# Side-chain requirements of a minibinder against a bacterial CENP-V/GFA domain-containing protein

The site on this bacterial CENP-V/GFA domain-containing protein poses a problem of mixed chemistry. Nonpolar side chains on its strands and helices lie among acidic residues and exposed backbone groups. A binder has to cover the former while replacing the hydrogen bonds to water that the latter lose on burial.

Target sequence: MEFNIIPDEEALSKCAWCHNHISDHMEVFGAGAKLKPDIDLSEYESHCIQISLVSEEKPIYMMVTTQGSEAKKDDKDCMFLFCSEECGKKLKNVWKKKSL

Starting minibinder, 92 residues: SNASFEVEKVKGGRGGLMIPAYAKPDWTEEEKLELLERVARQIIYSNPNISEKKFKERIRENMEILGVDEKNYKKFEKILLEVAKEYKKLLQ

Modelled complex:
């Protein structure tokens, strides 16, 4: 896996899965996930990153939660923004298969 | 565990994700403003033609979610409008 920091504005203007632009007045969907213990994203806290997975053509965008945040207290190491529930379900399936 | 996550509709737009992801409960008002500046830039990037009225409405919603002291609403709104105007110039 490769990690690259992406500016908030750019990363959060697009769906984490399909990369379609999401305008500010559209409804958005979100999800959070806990990472496996051997994945350490501490240096990316409070940033958005992209993850390049070998089996996927497009990178996945995600937010890295900050120590002490509400999301981190809820065991979410990262969060995702989607344009639709369907895109969220697609990422969920890949997430399960990759055992991330 | 890393097995699954739940997909949910988000209140407050991107601010509704950025705030729970990044904000801490013991933040000062100044720290809250810093995150709101990031939110303001994100709003302009994704909707550069947003009206001032709509921008204020979204910022007010995000200030409520973040728990900003109501005494700071007008002050922060003024600052965030300036951040938005300056950022819009950079995008041109």

All structures here are predicted, and every binding outcome is computed from them, not measured. Each round mutates the parent sequence, meaning the best design up to that point, and is compared with it.

## Round 1: Asn2Gln and Lys24Met

The Asn2Gln/Lys24Met variant is predicted to engage the target far less strongly than the parent sequence. Both binder loop residues are peripheral in the parent: Asn2 grazes target Lys34 and Trp95, and Lys24 grazes target Thr66 to Gly68. The variant cannot be placed reliably on the target, and such light contacts do not explain so large a loss. Neither mutation is kept.

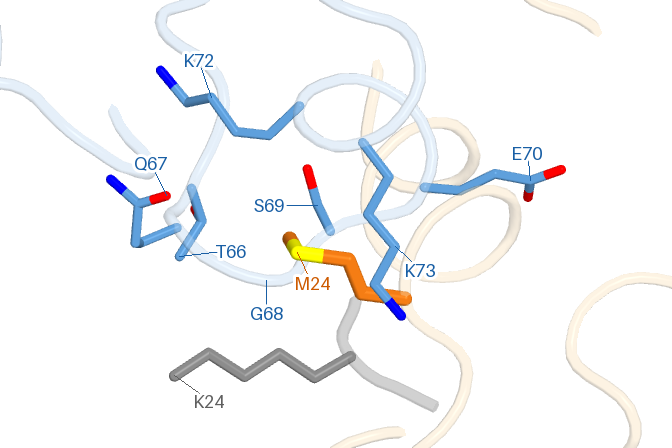
Lys24Met, overlaid on the parent's pose near target Thr66, Gln67 and Gly68, with the old side chain gray, the new one orange and target residues blue. Throughout, dashed lines are the polar contacts of just the one model drawn; the text goes by what most predictions agree on, which may be fewer bonds.

## Round 2: Arg14Trp and Tyr87Arg

The Arg14Trp/Tyr87Arg form is expected to grip the target about as tightly as the parent. In binder helix 1, Trp14 preserves packing against target Leu12, Ile22 and Leu81 but loses the arginine's hydrogen bonds to the target backbone. In helix 4, Arg87 gains a salt bridge to target Glu9 while binder Arg41 loses its own, so one ion pair may simply replace another. The parent stands.

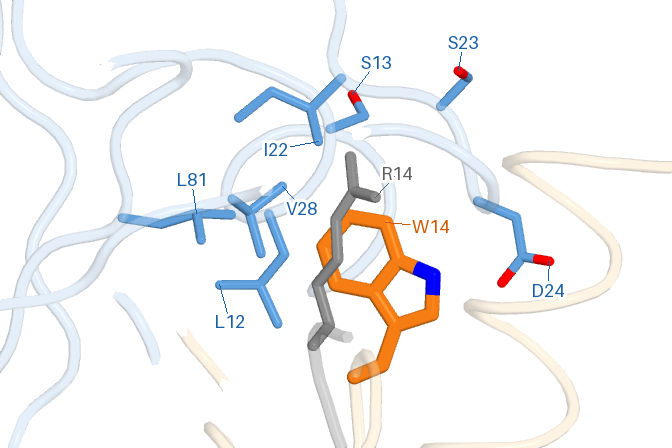
Arg14Trp beside target Leu12, Ile22, Ser23 and Leu81.

## Round 3: Glu8Ala and Pro25Ala

The pair Glu8Ala/Pro25Ala outperforms the parent sequence in predicted binding. Binder loop residue 8 keeps its backbone hydrogen bond with target Gly30, and residue 25 still only brushes target Gly68 and Lys73. Elsewhere, binder Leu17 gains contact with target Met79, and binder Tyr45 leaves target Glu10. These shifts do not clearly explain the gain, although removing a carboxylate could suit a site rich in acids. Both mutations enter the parent sequence.

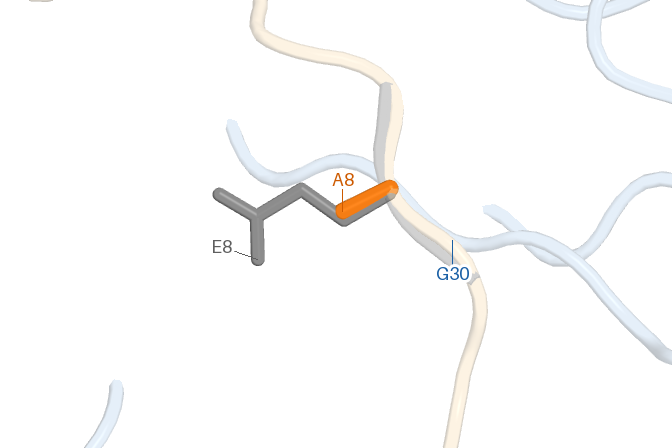
Glu8Ala beside target Gly30.

## Round 4: Val10Leu and Gln42Tyr

The Val10Leu/Gln42Tyr variant is modelled as engaging the target less strongly than the parent. Leu10, in the binder's loop, retains target Val28 and Phe29 and adds Gly30, while Tyr42 in helix 2 meets target Leu12 as glutamine does. However, binder Leu17, Pro20 and Asn47 lose interactions with target Gly30, Ser69 and Asp24, respectively. The added bulk may unsettle the wider fit, and the pair is dropped.

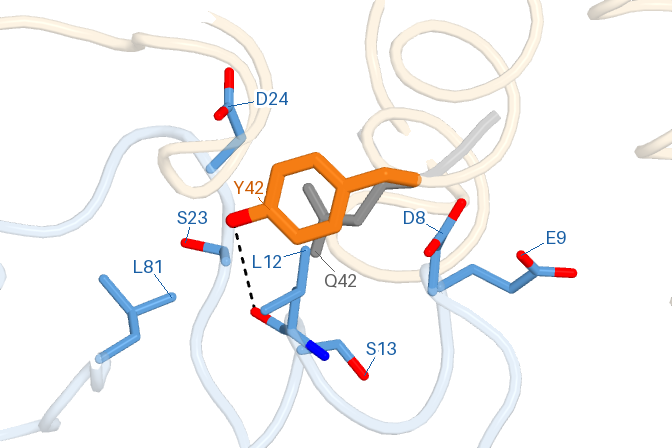
Gln42Tyr among target Glu9, Leu12, Ser13 and Asp24.

## Round 5: Glu6Ile and Arg38Lys

The Glu6Ile/Arg38Lys form is predicted to grip far less tightly and is discarded. Binder residue 6 stays marginal to the interface. Arg38, in binder helix 2, forms a salt bridge with target Asp8 and hydrogen bonds to both the backbone and side chain of target Ser46. Lysine keeps the bridge and backbone bond but misses the serine hydroxyl, and binder Pro20 and Tyr87 also lose contacts. The branched guanidinium group may satisfy partners that one amine cannot, though the mutations are not tested separately.

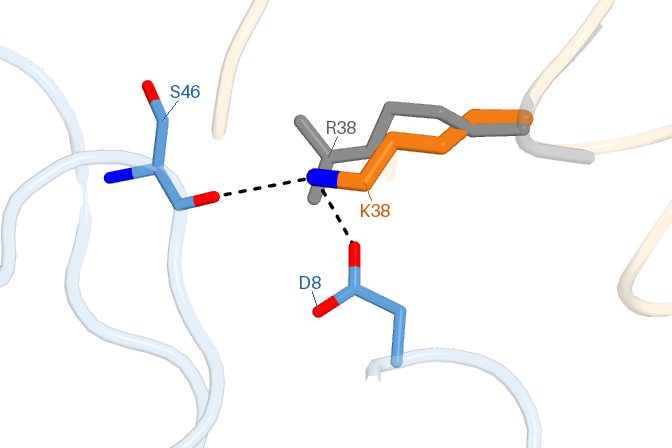
Arg38Lys with target Asp8 and Ser46.

## Round 6: Phe5Trp and Glu6Ala

Together, Phe5Trp and Glu6Ala roughly match the parent in computed binding. Like phenylalanine, binder Trp5 reaches from its loop into a pocket lined by target Ala31, Ala33, Phe80, Leu91, Lys92 and Trp95. A hydrogen bond to target Gly88 replaces one to Lys92, and binder Ala6 remains peripheral. The pocket appears to accept either aromatic ring, and the parent is unchanged.

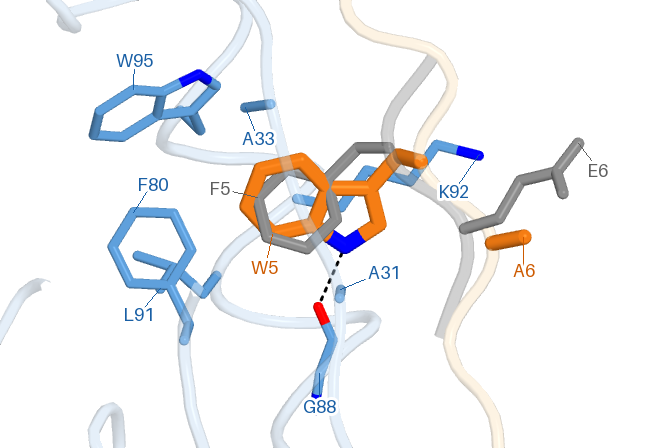
Phe5Trp and Glu6Ala near target Ala31, Phe80, Leu91, Lys92 and Trp95.

## Round 7: Phe5Ile and Leu17Ile

The Phe5Ile/Leu17Ile variant is expected to engage the target less strongly than the parent. Binder Ile5 no longer reaches target Ala31, Phe80 or Leu91. In helix 1, Ile17 holds target Met63, Met79 and Leu81 but loses Gly30. An underfilled pocket at binder position 5 is a plausible cause, although branching near the backbone at position 17 could contribute. Neither is carried forward.

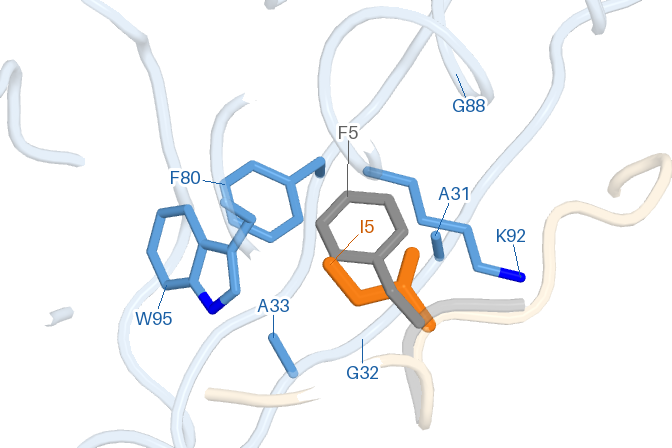
Phe5Ile with target Ala31, Ala33, Phe80, Lys92 and Trp95.

## Round 8: Ala8Ser and Leu17Tyr

The Ala8Ser/Leu17Tyr form has a looser predicted grip than the parent, which is retained. Binder Ser8 preserves the backbone bond with target Gly30. Binder Tyr17 keeps all of leucine's partners on the target strands and adds Phe80, while binder Pro20 loses its bond to target Ser69. Added contact evidently need not help, perhaps because a large ring bearing a hydroxyl fits this nonpolar patch poorly.

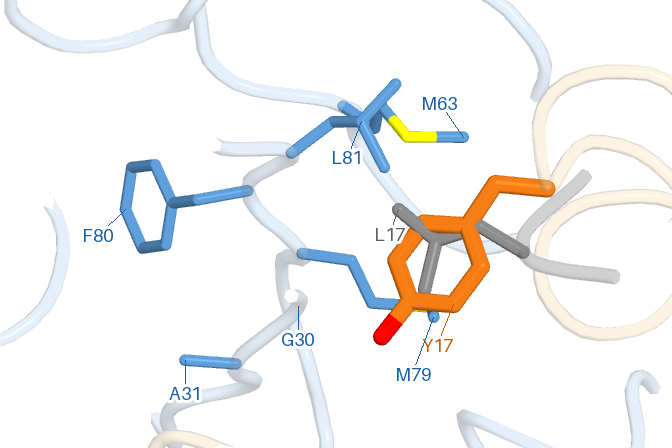
Leu17Tyr against target Gly30, Met63, Met79, Phe80 and Leu81.

## Round 9: Ser46Gln and Asn47Tyr

The combination Ser46Gln/Asn47Tyr underperforms the parent in modelled binding. At the end of binder helix 2, Gln46 trades a bond to target His21 for one to the Ile22 backbone and touches target Ser13. Binder Tyr47 rests against target Asp24 without asparagine's hydrogen bond, and binder Leu17 loses target Gly30 and Met79. Short polar side chains may suit this polar target loop better. The pair is set aside.

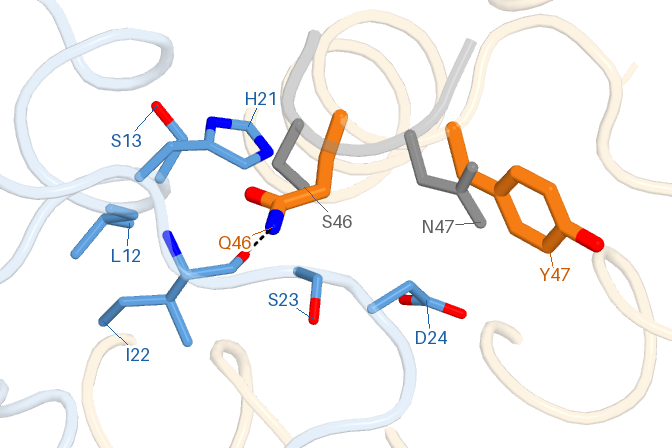
Ser46Gln and Asn47Tyr beside target Ser13, His21, Ile22 and Asp24.

## Round 10: Lys24Ile and Arg38Thr

The Lys24Ile/Arg38Thr variant is predicted to engage far less strongly than the parent and is not kept. No dependable bound arrangement emerges. Threonine is uncharged and probably too short to link target Asp8 and Ser46. Yet binder Lys24 also becomes nonpolar in round 1, with a similar result, so either mutation could be responsible.

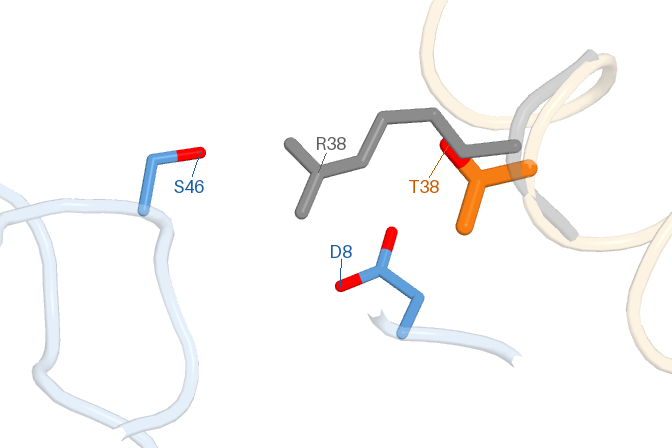
Arg38Thr, overlaid on the parent's pose, with target Asp8 and Ser46.

## Round 11: Met18Arg and Arg38Tyr

The Met18Arg/Arg38Tyr form is computed to grip far less tightly, and its position on the target is uncertain. In the parent, Met18 of helix 1 lies against target Leu12. Arginine would bring a charge to that nonpolar contact, while binder Tyr38 cannot form the salt bridge with target Asp8. Both effects may count, and the parent stays.

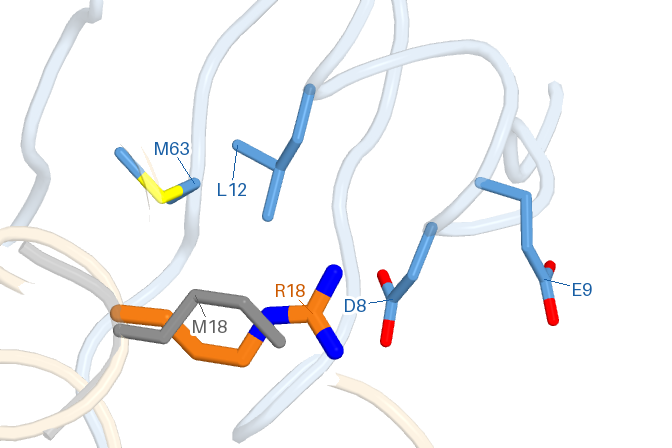
Met18Arg near target Asp8, Glu9, Leu12 and Met63.

## Round 12: Ala21Gly and Arg41Ala

The pair Ala21Gly/Arg41Ala falls below the parent in predicted binding. Binder Gly21 maintains the backbone's hydrogen bonds to target Thr66 and Ser69, but Ala41 in helix 2 gives up the salt bridge to target Glu9. Unlike in round 2, no other arginine takes over. That loss, or glycine's flexibility in helix 1, may explain the decline. Neither mutation is adopted.

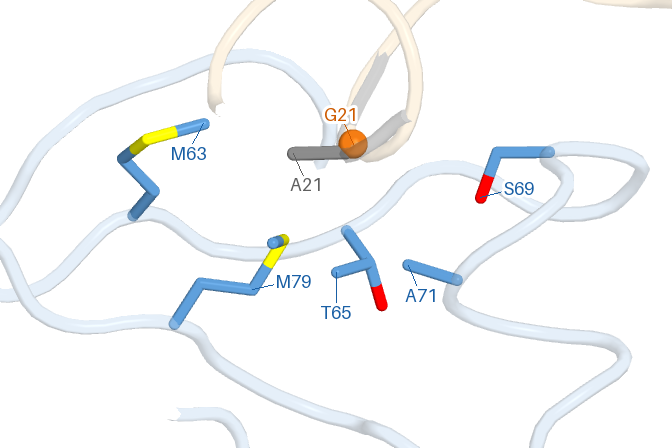
Ala21Gly near target Met63, Thr65, Ser69 and Ala71.

## Round 13: Val7Tyr and Arg14Ala

The Val7Tyr/Arg14Ala variant is expected to engage about as strongly as the parent, which remains in place. Binder loop residue 7 leaves target Phe29 and Glu85 for Ala31 and Lys89, and hydrogen bonds to the target backbone at Gly88 and Lys89. Binder Ala14 sheds nearly all of arginine's contacts. Either the changes offset each other or Arg14 contributes less than its contacts suggest.

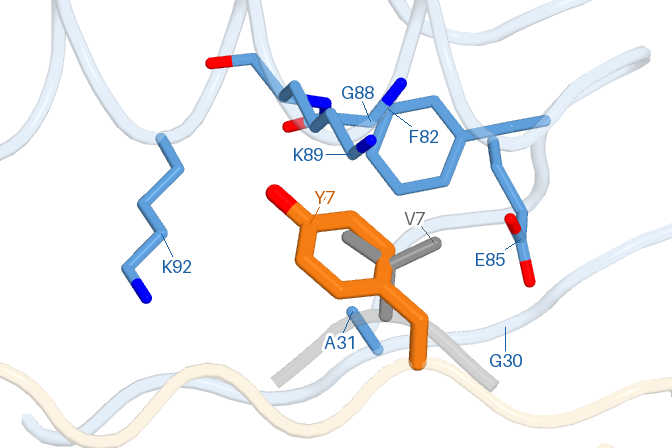
Val7Tyr among target Ala31, Glu85, Gly88 and Lys89.

## Round 14: Arg14Val and Ala21Gln

The Arg14Val/Ala21Gln form is modelled as gripping less tightly and is dropped. Binder Val14 touches only target Leu12, while binder Gln21 keeps its backbone bonds and adds contact with target Met63 and Thr65. Hydrogen bonds from binder Pro20 to target Ser69 and from binder Arg38 to the target Ser46 side chain disappear. Because variants with tryptophan or alanine at binder position 14 hold level, crowding at position 21 seems the likelier cause.

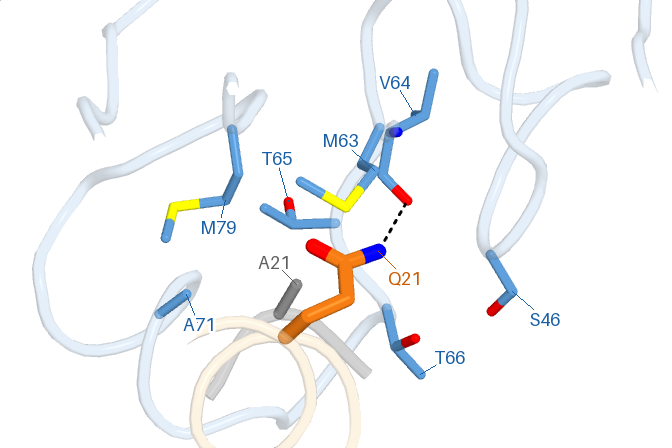
Ala21Gln beside target Ser46, Met63, Thr65 and Thr66.

## Round 15: Ala25Ile and Arg38Met

Together, Ala25Ile and Arg38Met underperform the parent by a wide margin in computed binding. Binder Ile25 gains contact with target Lys73. Binder Met38 reaches target Asp8 but forms neither the salt bridge nor the hydrogen bonds to target Ser46. Length without charge or donor groups appears insufficient here, though a cost from Ile25 cannot be excluded. The parent is retained.

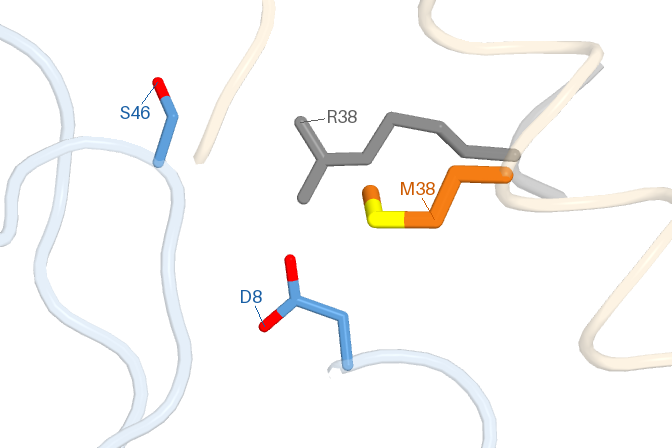
Arg38Met with target Asp8 and Ser46.

## Round 16: Arg14Pro and Pro20Tyr

The Arg14Pro/Pro20Tyr variant is predicted to engage the target more strongly than the parent. Whereas binder Pro20 interacts through its backbone, Tyr20 lays a ring against target Glu70, Ala71, Asp74 and Met79. It also hydrogen bonds to Asp74 and keeps the backbone bond with Ala71, while binder Tyr22 gains contact with target Thr66. Binder Pro14 retains only target Leu81, but proline may be comfortable at the start of helix 1. The new aromatic packing plausibly helps, although neither mutation is isolated. Both enter the parent sequence.

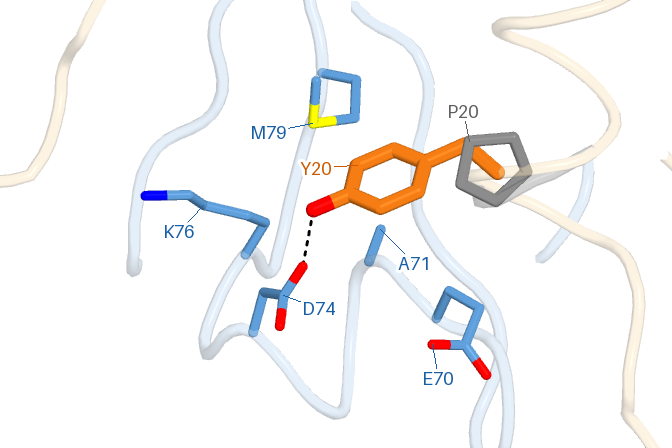
Pro20Tyr with target Glu70, Ala71, Asp74 and Met79.

## Round 17: Asn2Ser and Tyr20Phe

The Asn2Ser/Tyr20Phe form is expected to grip about as tightly as the parent. Binder residue 2 has no persistent target contact in either form. Binder Phe20 loses target Asp74 but still covers Glu70, Ala71 and Met79, suggesting that the ring matters more than its hydroxyl. The parent is unchanged.

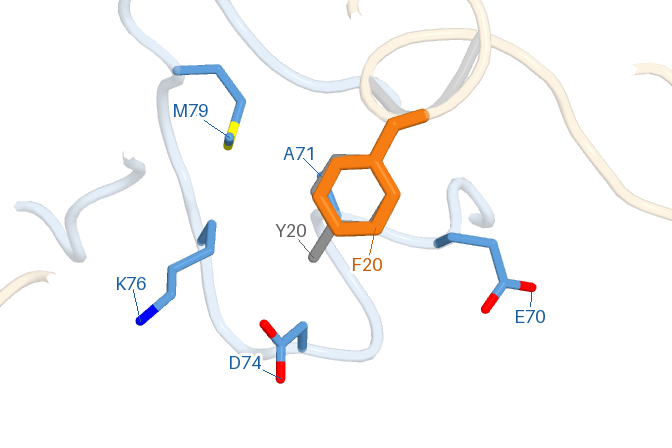
Tyr20Phe with target Glu70, Ala71, Asp74 and Met79.

## The resulting design

The best design is that of round 16, carrying Glu8Ala, Arg14Pro, Pro20Tyr and Pro25Ala. Its predicted binding is far better than that of the starting minibinder, and its interface is modelled with confidence.

Final sequence: SNASFEVAKVKGGPGGLMIYAYAKADWTEEEKLELLERVARQIIYSNPNISEKKFKERIRENMEILGVDEKNYKKFEKILLEVAKEYKKLLQ

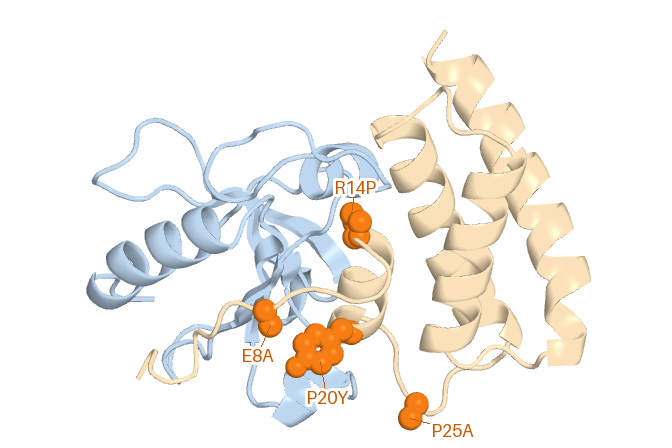
The final complex, with the target pale blue, the binder pale orange and the side chains introduced by Glu8Ala, Arg14Pro, Pro20Tyr and Pro25Ala as orange spheres.

## What the predictions favor

Every round pairs two mutations, so preferences at single positions are inferences. The most consistent is for arginine at binder position 38, joining target Asp8 and Ser46. Every variant that replaces it, even with lysine, fares far worse.

For packing, the predictions favor an aromatic residue at binder position 5, in the pocket by target Phe80 and Trp95, and tyrosine or phenylalanine at position 20, against target Ala71 and Met79. Moderately sized nonpolar residues suit binder positions 10, 17 and 18. Backbone hydrogen bonds from binder residues 8 and 10 secure target Gly30 and Val28, and residue 21 does the same for target Thr66, with alanine preferred at 8 and 21. The acidic patches appear to favor a positive partner for target Glu9 and a compact donor, such as binder Asn47, for target Asp24. Binder position 14 tolerates varied side chains.

The predictions argue against shrinking binder residue 5 to an aliphatic side chain, adding bulk at positions 10, 17, 21, 42, 46 or 47, and placing a charge at 18 or glycine at 21. They also caution against a nonpolar replacement for binder Lys24, for reasons the contacts do not reveal.